# Side-chain swaps in a minibinder against a rhodanese-like protein

The site on this rhodanese-like domain-containing protein from Actinomycetes posed a mixed chemical problem. Exposed backbone along a loop and strand offered hydrogen bonds, but it ran among hydrophobic side chains and was flanked by charged ones. A helical binder had to suit all three kinds of surface.

Target sequence: MSADDGSAISRLLAENRSSLRRVRPEELETARAAGALVVDIRPLEQRQRDGELPGAVVVDRNVLEWRLDPTSPHRLAIADDPERRVVLVCNEGYSSSLAARTLQLLGLVNATDLCGGFVAWRSTVGGCAAPPHQRGGRTGARSGVGSGRGRS

Starting binder sequence: MDFIDSLKDKNPPDDIAYLRYNLEIVREAKREGDTELAEPYEDTLRNSARAYGIDEFLRRFEEYIS

Predicted starting complex, target first:
């Protein structure tokens, strides 16, 4: 997607991103290991379709601000440090940039997001965590999975 | 899944729904011996339960999969 197609939403996105220290897919695990909270904000349908992000905490985008605001009575147990680096992950890296800026305005000064989202991460770093419904779910009709059973 | 149901009155419903659904995915993957499928879901379950503060899930999940 072009960085600037002339629309107001593209300009807002660029403005929001200018305050973010965005994380590239290859940097994500290093950031997490250094203490960053990696938050997957994708809805269930997208996680089912495209797979889980290892190391992430799942928080629905619709309630995100209330769950990460340290002063909210609805905060996550872990959301107790406004200085903690937070890396939001959406599917393609657009809505997460807007949400990250909103978190910064709430006082989470180190909030940011993942460049290219989950899809970019899967294309470069990940690759083996197929969604379960692509694998046939509860049916015995899944093909080709038998070789994976020997990898444990 | 009964132990997940015991947590519903003490915790936000969305947190419990997430844990229950993805635990079902892990159970299916382990029954099939598919560690490549199971590992990312196990990992996010642990991280999320810890982040939510649901220590009973963490303890019972580890017993379940050990």
């Amino acid at each position: 997607m072009s960085a600037d197609d002339g629309s107001a939403i593209s300009r807002l996105l660029a403005e929001n991103r200018s305050s973010l220290r965005r994380v590239r897919p290859e940097e994500l695990e290093t950031a997490r290991a250094a203490g960053a909270l990696v938050v997957d904000i994708r809805p269930l349908e997208q996680r089912q379709r495209d797979g889980e992000l290892p190391g992430a905490v799942v928080v629905d985008r619709n309630v995100l601000e209330w769950r990460l605001d340290p002063t909210s009575p609805h905060r996550l147990a872990i959301a107790d440090d406004p200085e903690r680096r937070v890396v939001l992950v959406c599917n393609e890296g657009y809505s997460s940039s807007l949400a990250a800026r909103t978190l910064q305005l709430l006082g989470l000064v180190n909030a940011t997001d993942l460049c290219g989202g989950f899809v970019a991460w899967r294309s470069t770093v990940g690759g083996c965590a197929a969604p379960p419904h692509q694998r046939g779910g509860r049916t015995g009709a899944r093909s080709g999975v038998g070789s994976g059973r020997g990898r444990s | 899944m009964d132990f997940i149901d015991s947590l519903k009155d003490k915790n936000p419903p969305d947190d419990i729904a997430y844990l229950r659904y993805n635990l079902e995915i892990v159970r299916e993957a382990k029954r099939e011996g598919d560690t490549e499928l199971a590992e990312p879901y196990e990992d996010t379950l642990r991280n999320s339960a810890r982040a939510y503060g649901i220590d009973e899930f963490l303890r019972r999940f580890e017993e379940y999969i050990s």

Every structure, gain, loss and unchanged result here was computed rather than measured. Each variant was compared with its parent, the best design so far. Residues belong to the binder unless marked as the target's.

## N22→R/S48→L

N22, on helix 2, hydrogen-bonded to target E52, and S48, on helix 3, to the backbone of target V58. Predicted affinity fell. No reliable pose emerged, so neither swap could be singled out.

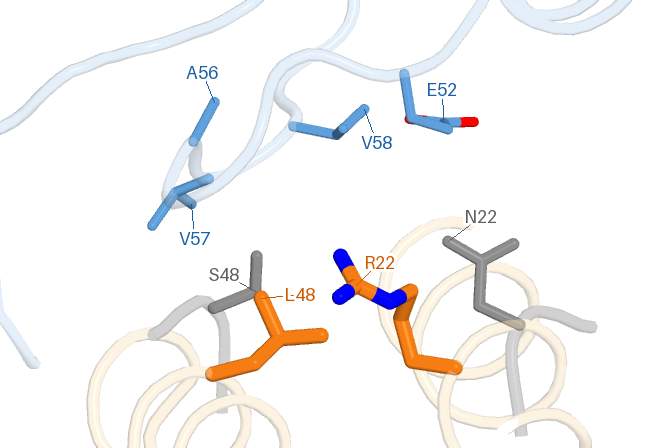
N22→R/S48→L near target E52 and V58, with old side chains gray, new ones orange and target residues blue. Only one of the repeated predictions is pictured each time, with dashes for its possible hydrogen bonds; the description keeps to bonds found in a majority of the models.

## S48→R/Y52→F

S48 and Y52 both hydrogen-bonded to the backbone of target V58, and Y52 also rested against target L76. The variant came out behind in the prediction, with its placement uncertain. Removing both hydroxyls may have left that stretch of backbone without a partner.

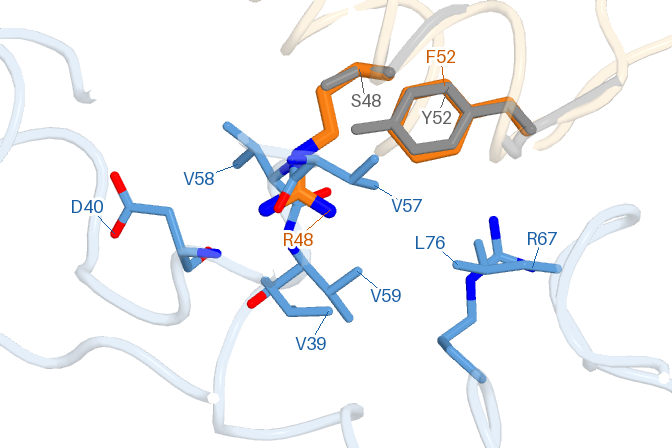
S48→R/Y52→F overlaid on the parent's pose, near target V58 and L76.

## N22→H/E36→D

N22 bonded to target E52, while E36 on helix 3 had no lasting contact. The modelled interaction got weaker, and no dependable pose remained. Histidine may have fitted poorly, although aspartate is also a weaker helix former than glutamate.

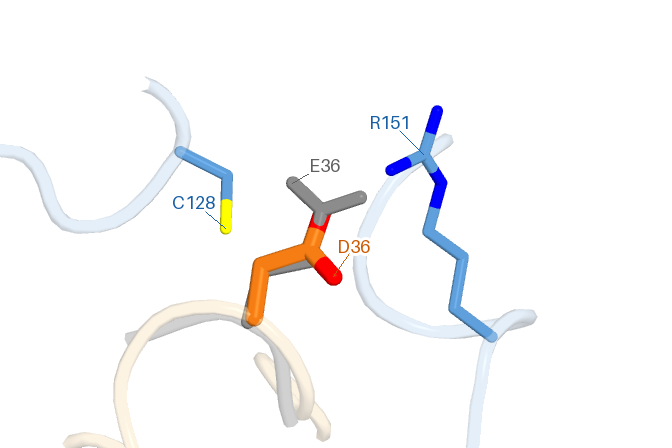
E36→D overlaid on the parent's pose, with target C128 and R151.

## N22→H/E36→S

Histidine again replaced the partner of target E52, this time with serine at the unengaged position 36. The pair was predicted to be harmful and gave no clear binding geometry. Suspicion fell on the shared histidine, but both variants had also lost E36.

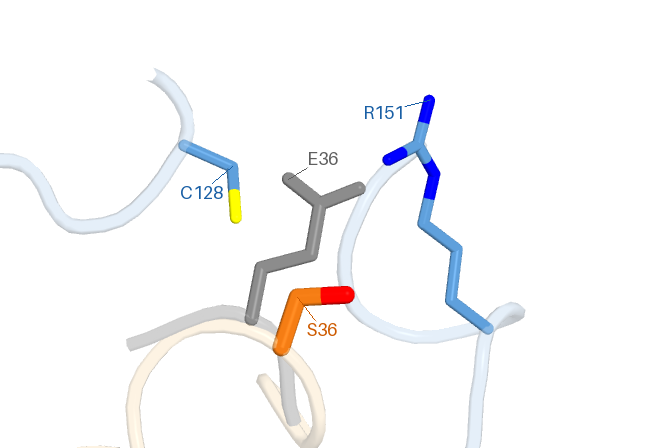
E36→S overlaid on the parent's pose, with target C128 and R151.

## Y18→Q/S48→K

Y18 lay against target R47 and V58, and S48 bonded to the latter's backbone. Predicted affinity dropped, and the binder could not be placed reliably. Glutamine probably could not replace the ring's broad packing surface, and lysine may have been awkward beside the strand.

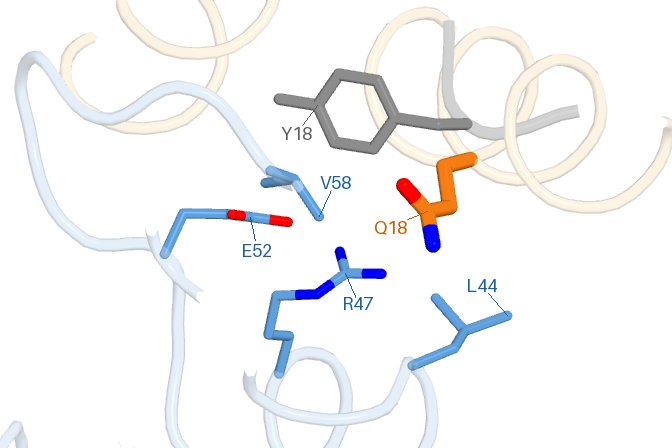
Y18→Q among target R47, E52 and V58.

## N47→Y/A51→W

N47 bonded to the backbone of target G55. A51 nestled against target V57 and I78, making backbone-to-backbone hydrogen bonds with target A77 and I78. These swaps were predicted to be damaging. The pose was unresolved, but such a close backbone approach plausibly left no room for tryptophan.

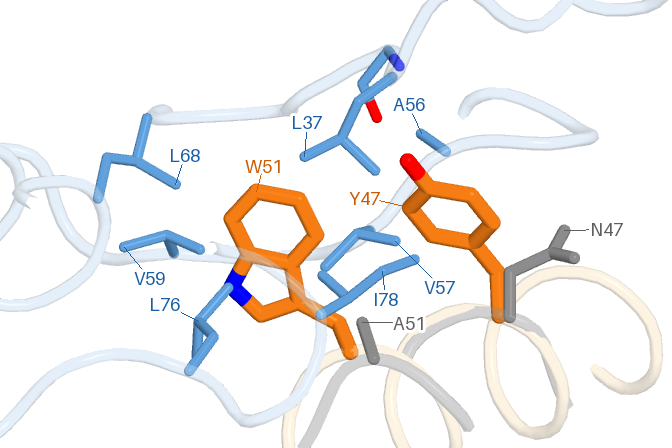
N47→Y/A51→W overlaid on the parent's pose, near target V57, L76 and I78.

## G33→W/T35→N

Neither G33, in a loop, nor T35, on helix 3, touched the target consistently. The modelled interaction weakened and lacked a trustworthy pose. Contacts did not explain this; the turn may have needed glycine's flexibility.

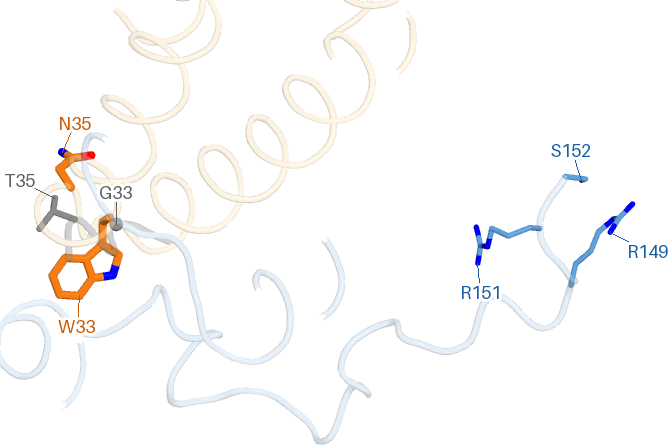
G33→W/T35→N with target R149, R151 and S152.

## Y41→N/S48→W

Y41 leaned on target E52, and S48 bonded to the target strand. Predicted affinity was about unchanged, and the parent was kept. The binder adopted a different pose, with W48 against target P54 and N41 touching target V58 and bonding to its backbone. Tryptophan was apparently accommodated by rearranging the interface.

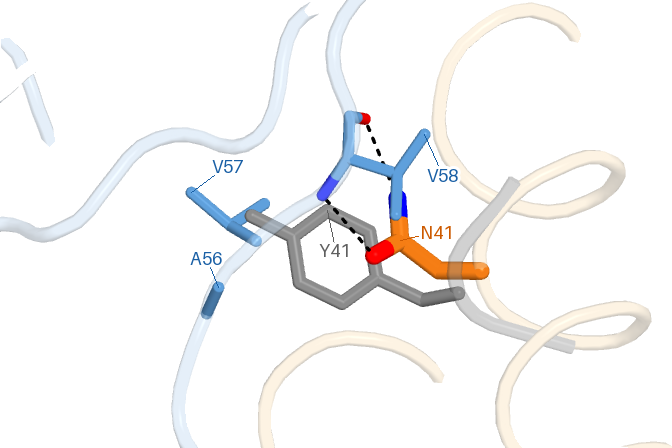
Y41→N near target A56, V57 and V58, with the parent overlaid on the new pose.

## E36→F/A51→Y

E36 had no regular partner, whereas A51 sat against target V57 and I78. This variant trailed the parent in the prediction and had no convincing pose. As with tryptophan, crowding at position 51 was a likely cause.

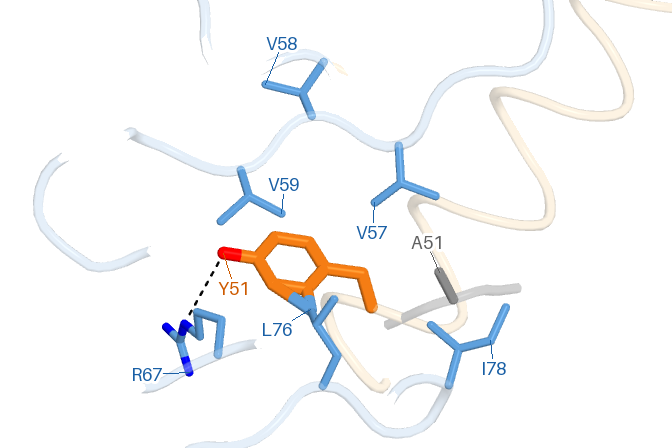
A51→Y among target V57, L76 and I78.

## D15→P/Y18→R

D15 formed a salt bridge with target R67, and Y18 covered target R47 and V58. Predicted affinity declined, with no settled placement. Proline removed the charge and may have disturbed helix 2, while arginine may have been repelled by target R47.

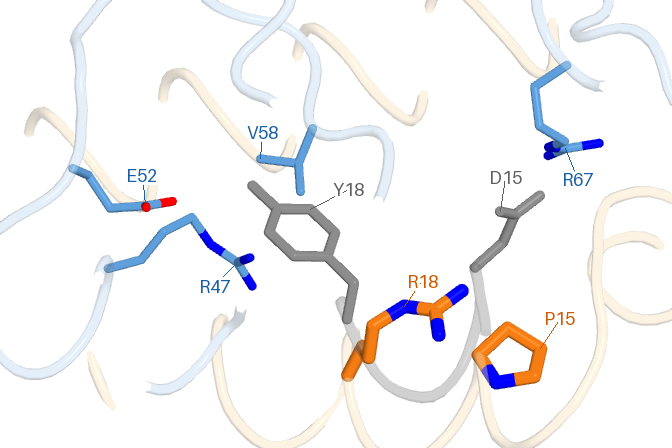
D15→P/Y18→R overlaid on the parent's pose, near target R47, V58 and R67.

## N22→L/P40→Q

N22 hydrogen-bonded to target E52, which P40 only grazed. The modelled interaction got far stronger, and this variant became the parent.

Q40 packed against target P54, while L22 made no persistent contact. In the shifted pose, Y21 left target L44 and Q48 for target E52, and T44 gained a hydrogen bond to the backbone of target G55. D14 also came near the like-charged target D60. Removing proline may have regularized helix 3, and leucine may have stabilized helix 2, but their contributions could not be separated.

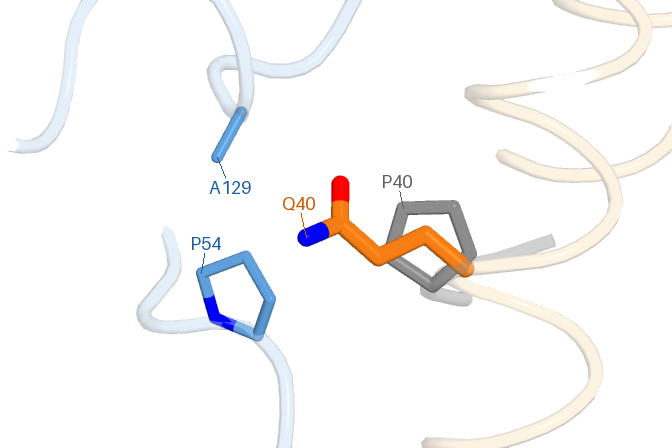
P40→Q near target P54 and A129, with the previous parent overlaid on the new pose.

## Y21→K/Y41→E

Both tyrosines lay against target E52; Y41 also contacted target P54 and bonded to the backbone of target A129. Predicted affinity rose, and both swaps were carried forward.

K21 packed along target E52 and formed a salt bridge with it, despite the nearby positive charge of target R47. E41 merely brushed target P54, and a shift in pose brought Y18 against target E52 and V57. The charge pairing and added packing probably outweighed the contacts lost at position 41.

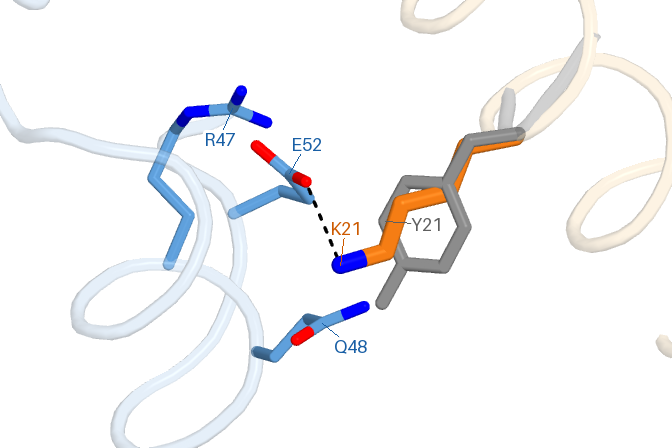
Y21→K near target R47, Q48 and E52, with the previous parent overlaid on the new pose.

## Y18→I/Q40→Y

Y18 spanned target E52, V57 and V58 and bonded to the backbone of target A56, while Q40 rested on target P54. The variant came out far behind in the prediction.

Y40 still met target P54, but I18 reached only target V58. The pose moved, and K21 lost its salt bridge and lay against target L44 instead. New backbone bonds from T44 and S48 evidently did not compensate. Losing tyrosine's reach and hydroxyl at position 18 seemed the likelier cause.

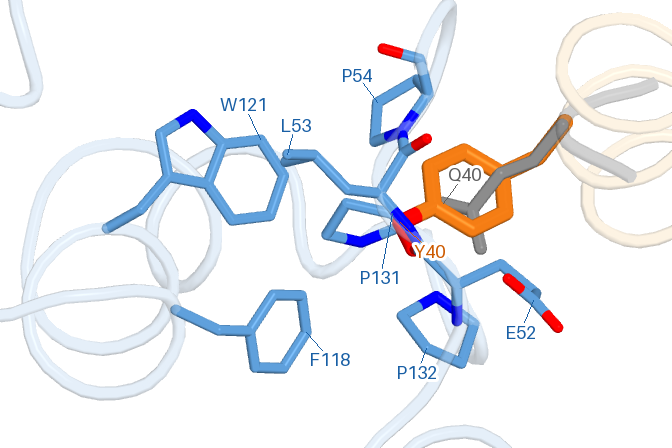
Q40→Y near target E52, L53 and P54, with the parent overlaid on the new pose.

## E36→R/E41→P

E36 made glancing contact with target A130, as E41 did with target P54. The swaps were predicted to be very damaging, and no credible pose was found. Proline, which lacks a backbone NH, may have distorted helix 3.

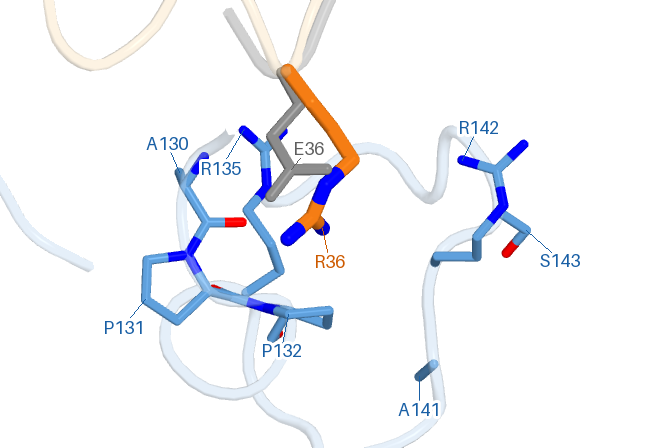
E36→R overlaid on the parent's pose, near target A130, P132 and R135.

## Y18→S/Q40→F

Y18 bridged the target's loop and strand, and Q40 touched target P54. Predicted affinity fell sharply, leaving the pose undefined. This again suggested a need for Y18, although both variants at this pair of positions also put an aromatic ring at 40.

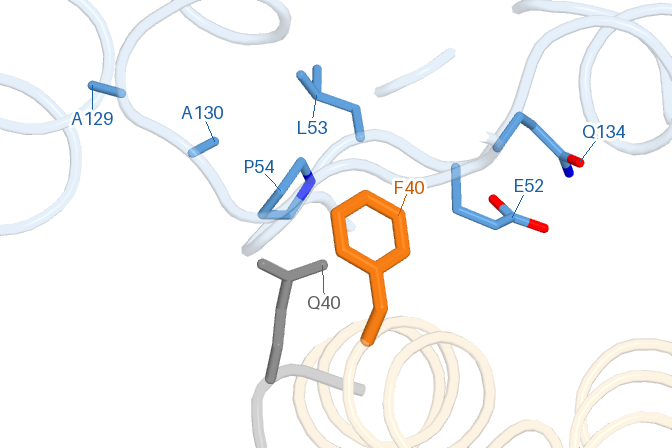
Q40→F beside target E52, P54 and A129.

## T35→D/A51→L

T35 lacked a stable contact, while A51 was tucked against target V57 and I78. The modelled interaction got much weaker, without a reliable placement. Leucine suits hydrophobic neighbours, so its size was the more plausible problem.

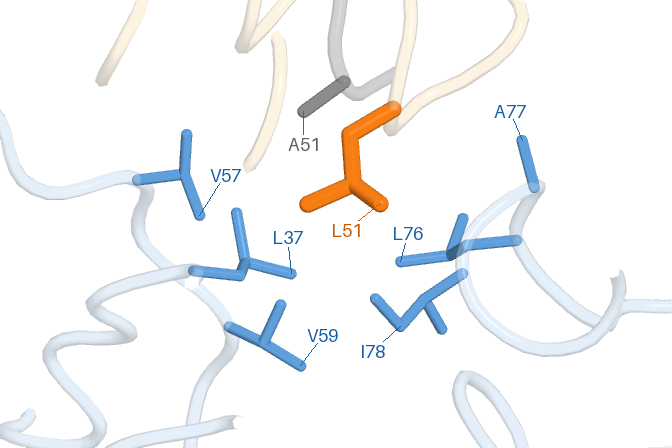
A51→L among target V57, A77 and I78.

## E39→D/N47→V

E39 had no consistent partner, and N47 bonded to the backbone of target G55. The pair was predicted to be harmless but offered no clear gain, so the parent stayed. V47 skimmed target R32, G55 and V57. In the shifted pose, D43 formed a salt bridge with target R32, perhaps offsetting the lost hydrogen bond.

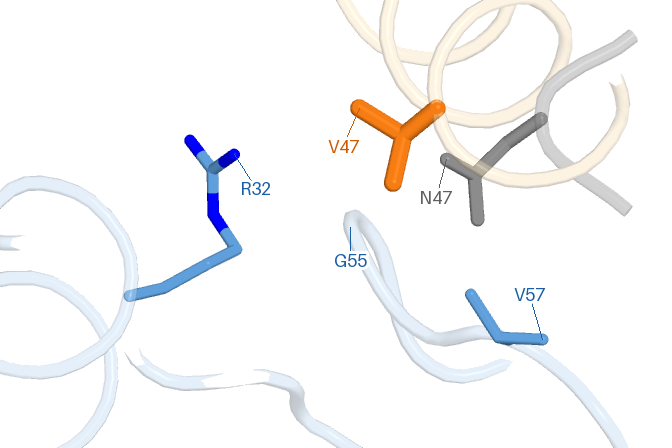
N47→V beside target R32, G55 and V57.

## E41→Y/S48→A

E41 scarcely reached target P54, and S48 hydrogen-bonded to the backbone of target A56. This variant came out ahead in the prediction and was kept.

The restored Y41 lay on target P54 and bonded to the backbone of target E52, while A48 lightly touched target A56 and V57. The pose adjusted, adding packing from Y18 to target A56, I25 to target E52, and T44 to target P54. Tyrosine's ring and the small, helix-favoring alanine may together have allowed a closer fit.

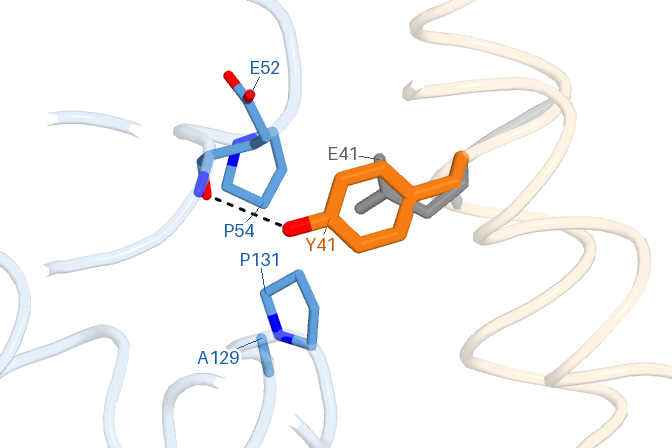
E41→Y among target E52, P54, A129 and P131.

## The final design and what the target favored

The best design carried Y21→K/N22→L/P40→Q/S48→A and stood far ahead of the start in the prediction.

Final sequence: MDFIDSLKDKNPPDDIAYLRKLLEIVREAKREGDTELAEQYEDTLRNAARAYGIDEFLRRFEEYIS

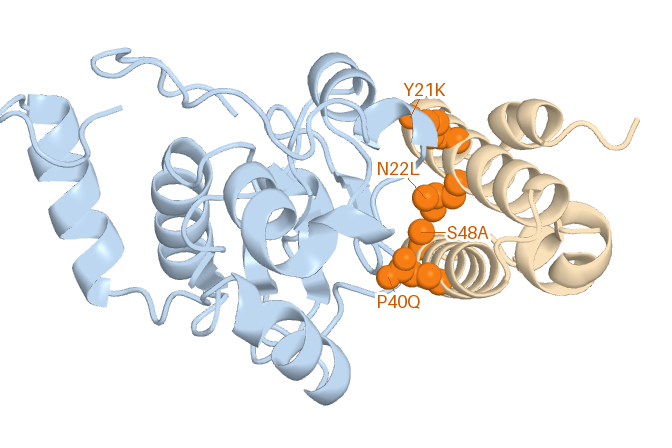
The final complex, with the target pale blue, the binder pale orange and side chains that differ from the start as orange spheres.

The predictions favored a binder that hydrogen-bonded to the target's exposed backbone while covering the neighbouring side chains. Tyrosines at 18, 41 and 52 did both, bonding to target A56, E52 and V58 respectively. The polar T44 and N47 engaged the backbone of target G55, although N47 was replaceable. Glutamine at 40 lay against target P54, and complementary charges flanked the patch: D15 with target R67, and K21 with target E52.

The predictions also favored alanine at 51, where the backbones met, a small residue at 48 in this pose, and leucine over arginine or histidine at 22. They disfavored variants that enlarged A51, replaced Y18 or introduced proline into the contacting helices. Because every swap came paired with another, these preferences for individual positions remain inferences.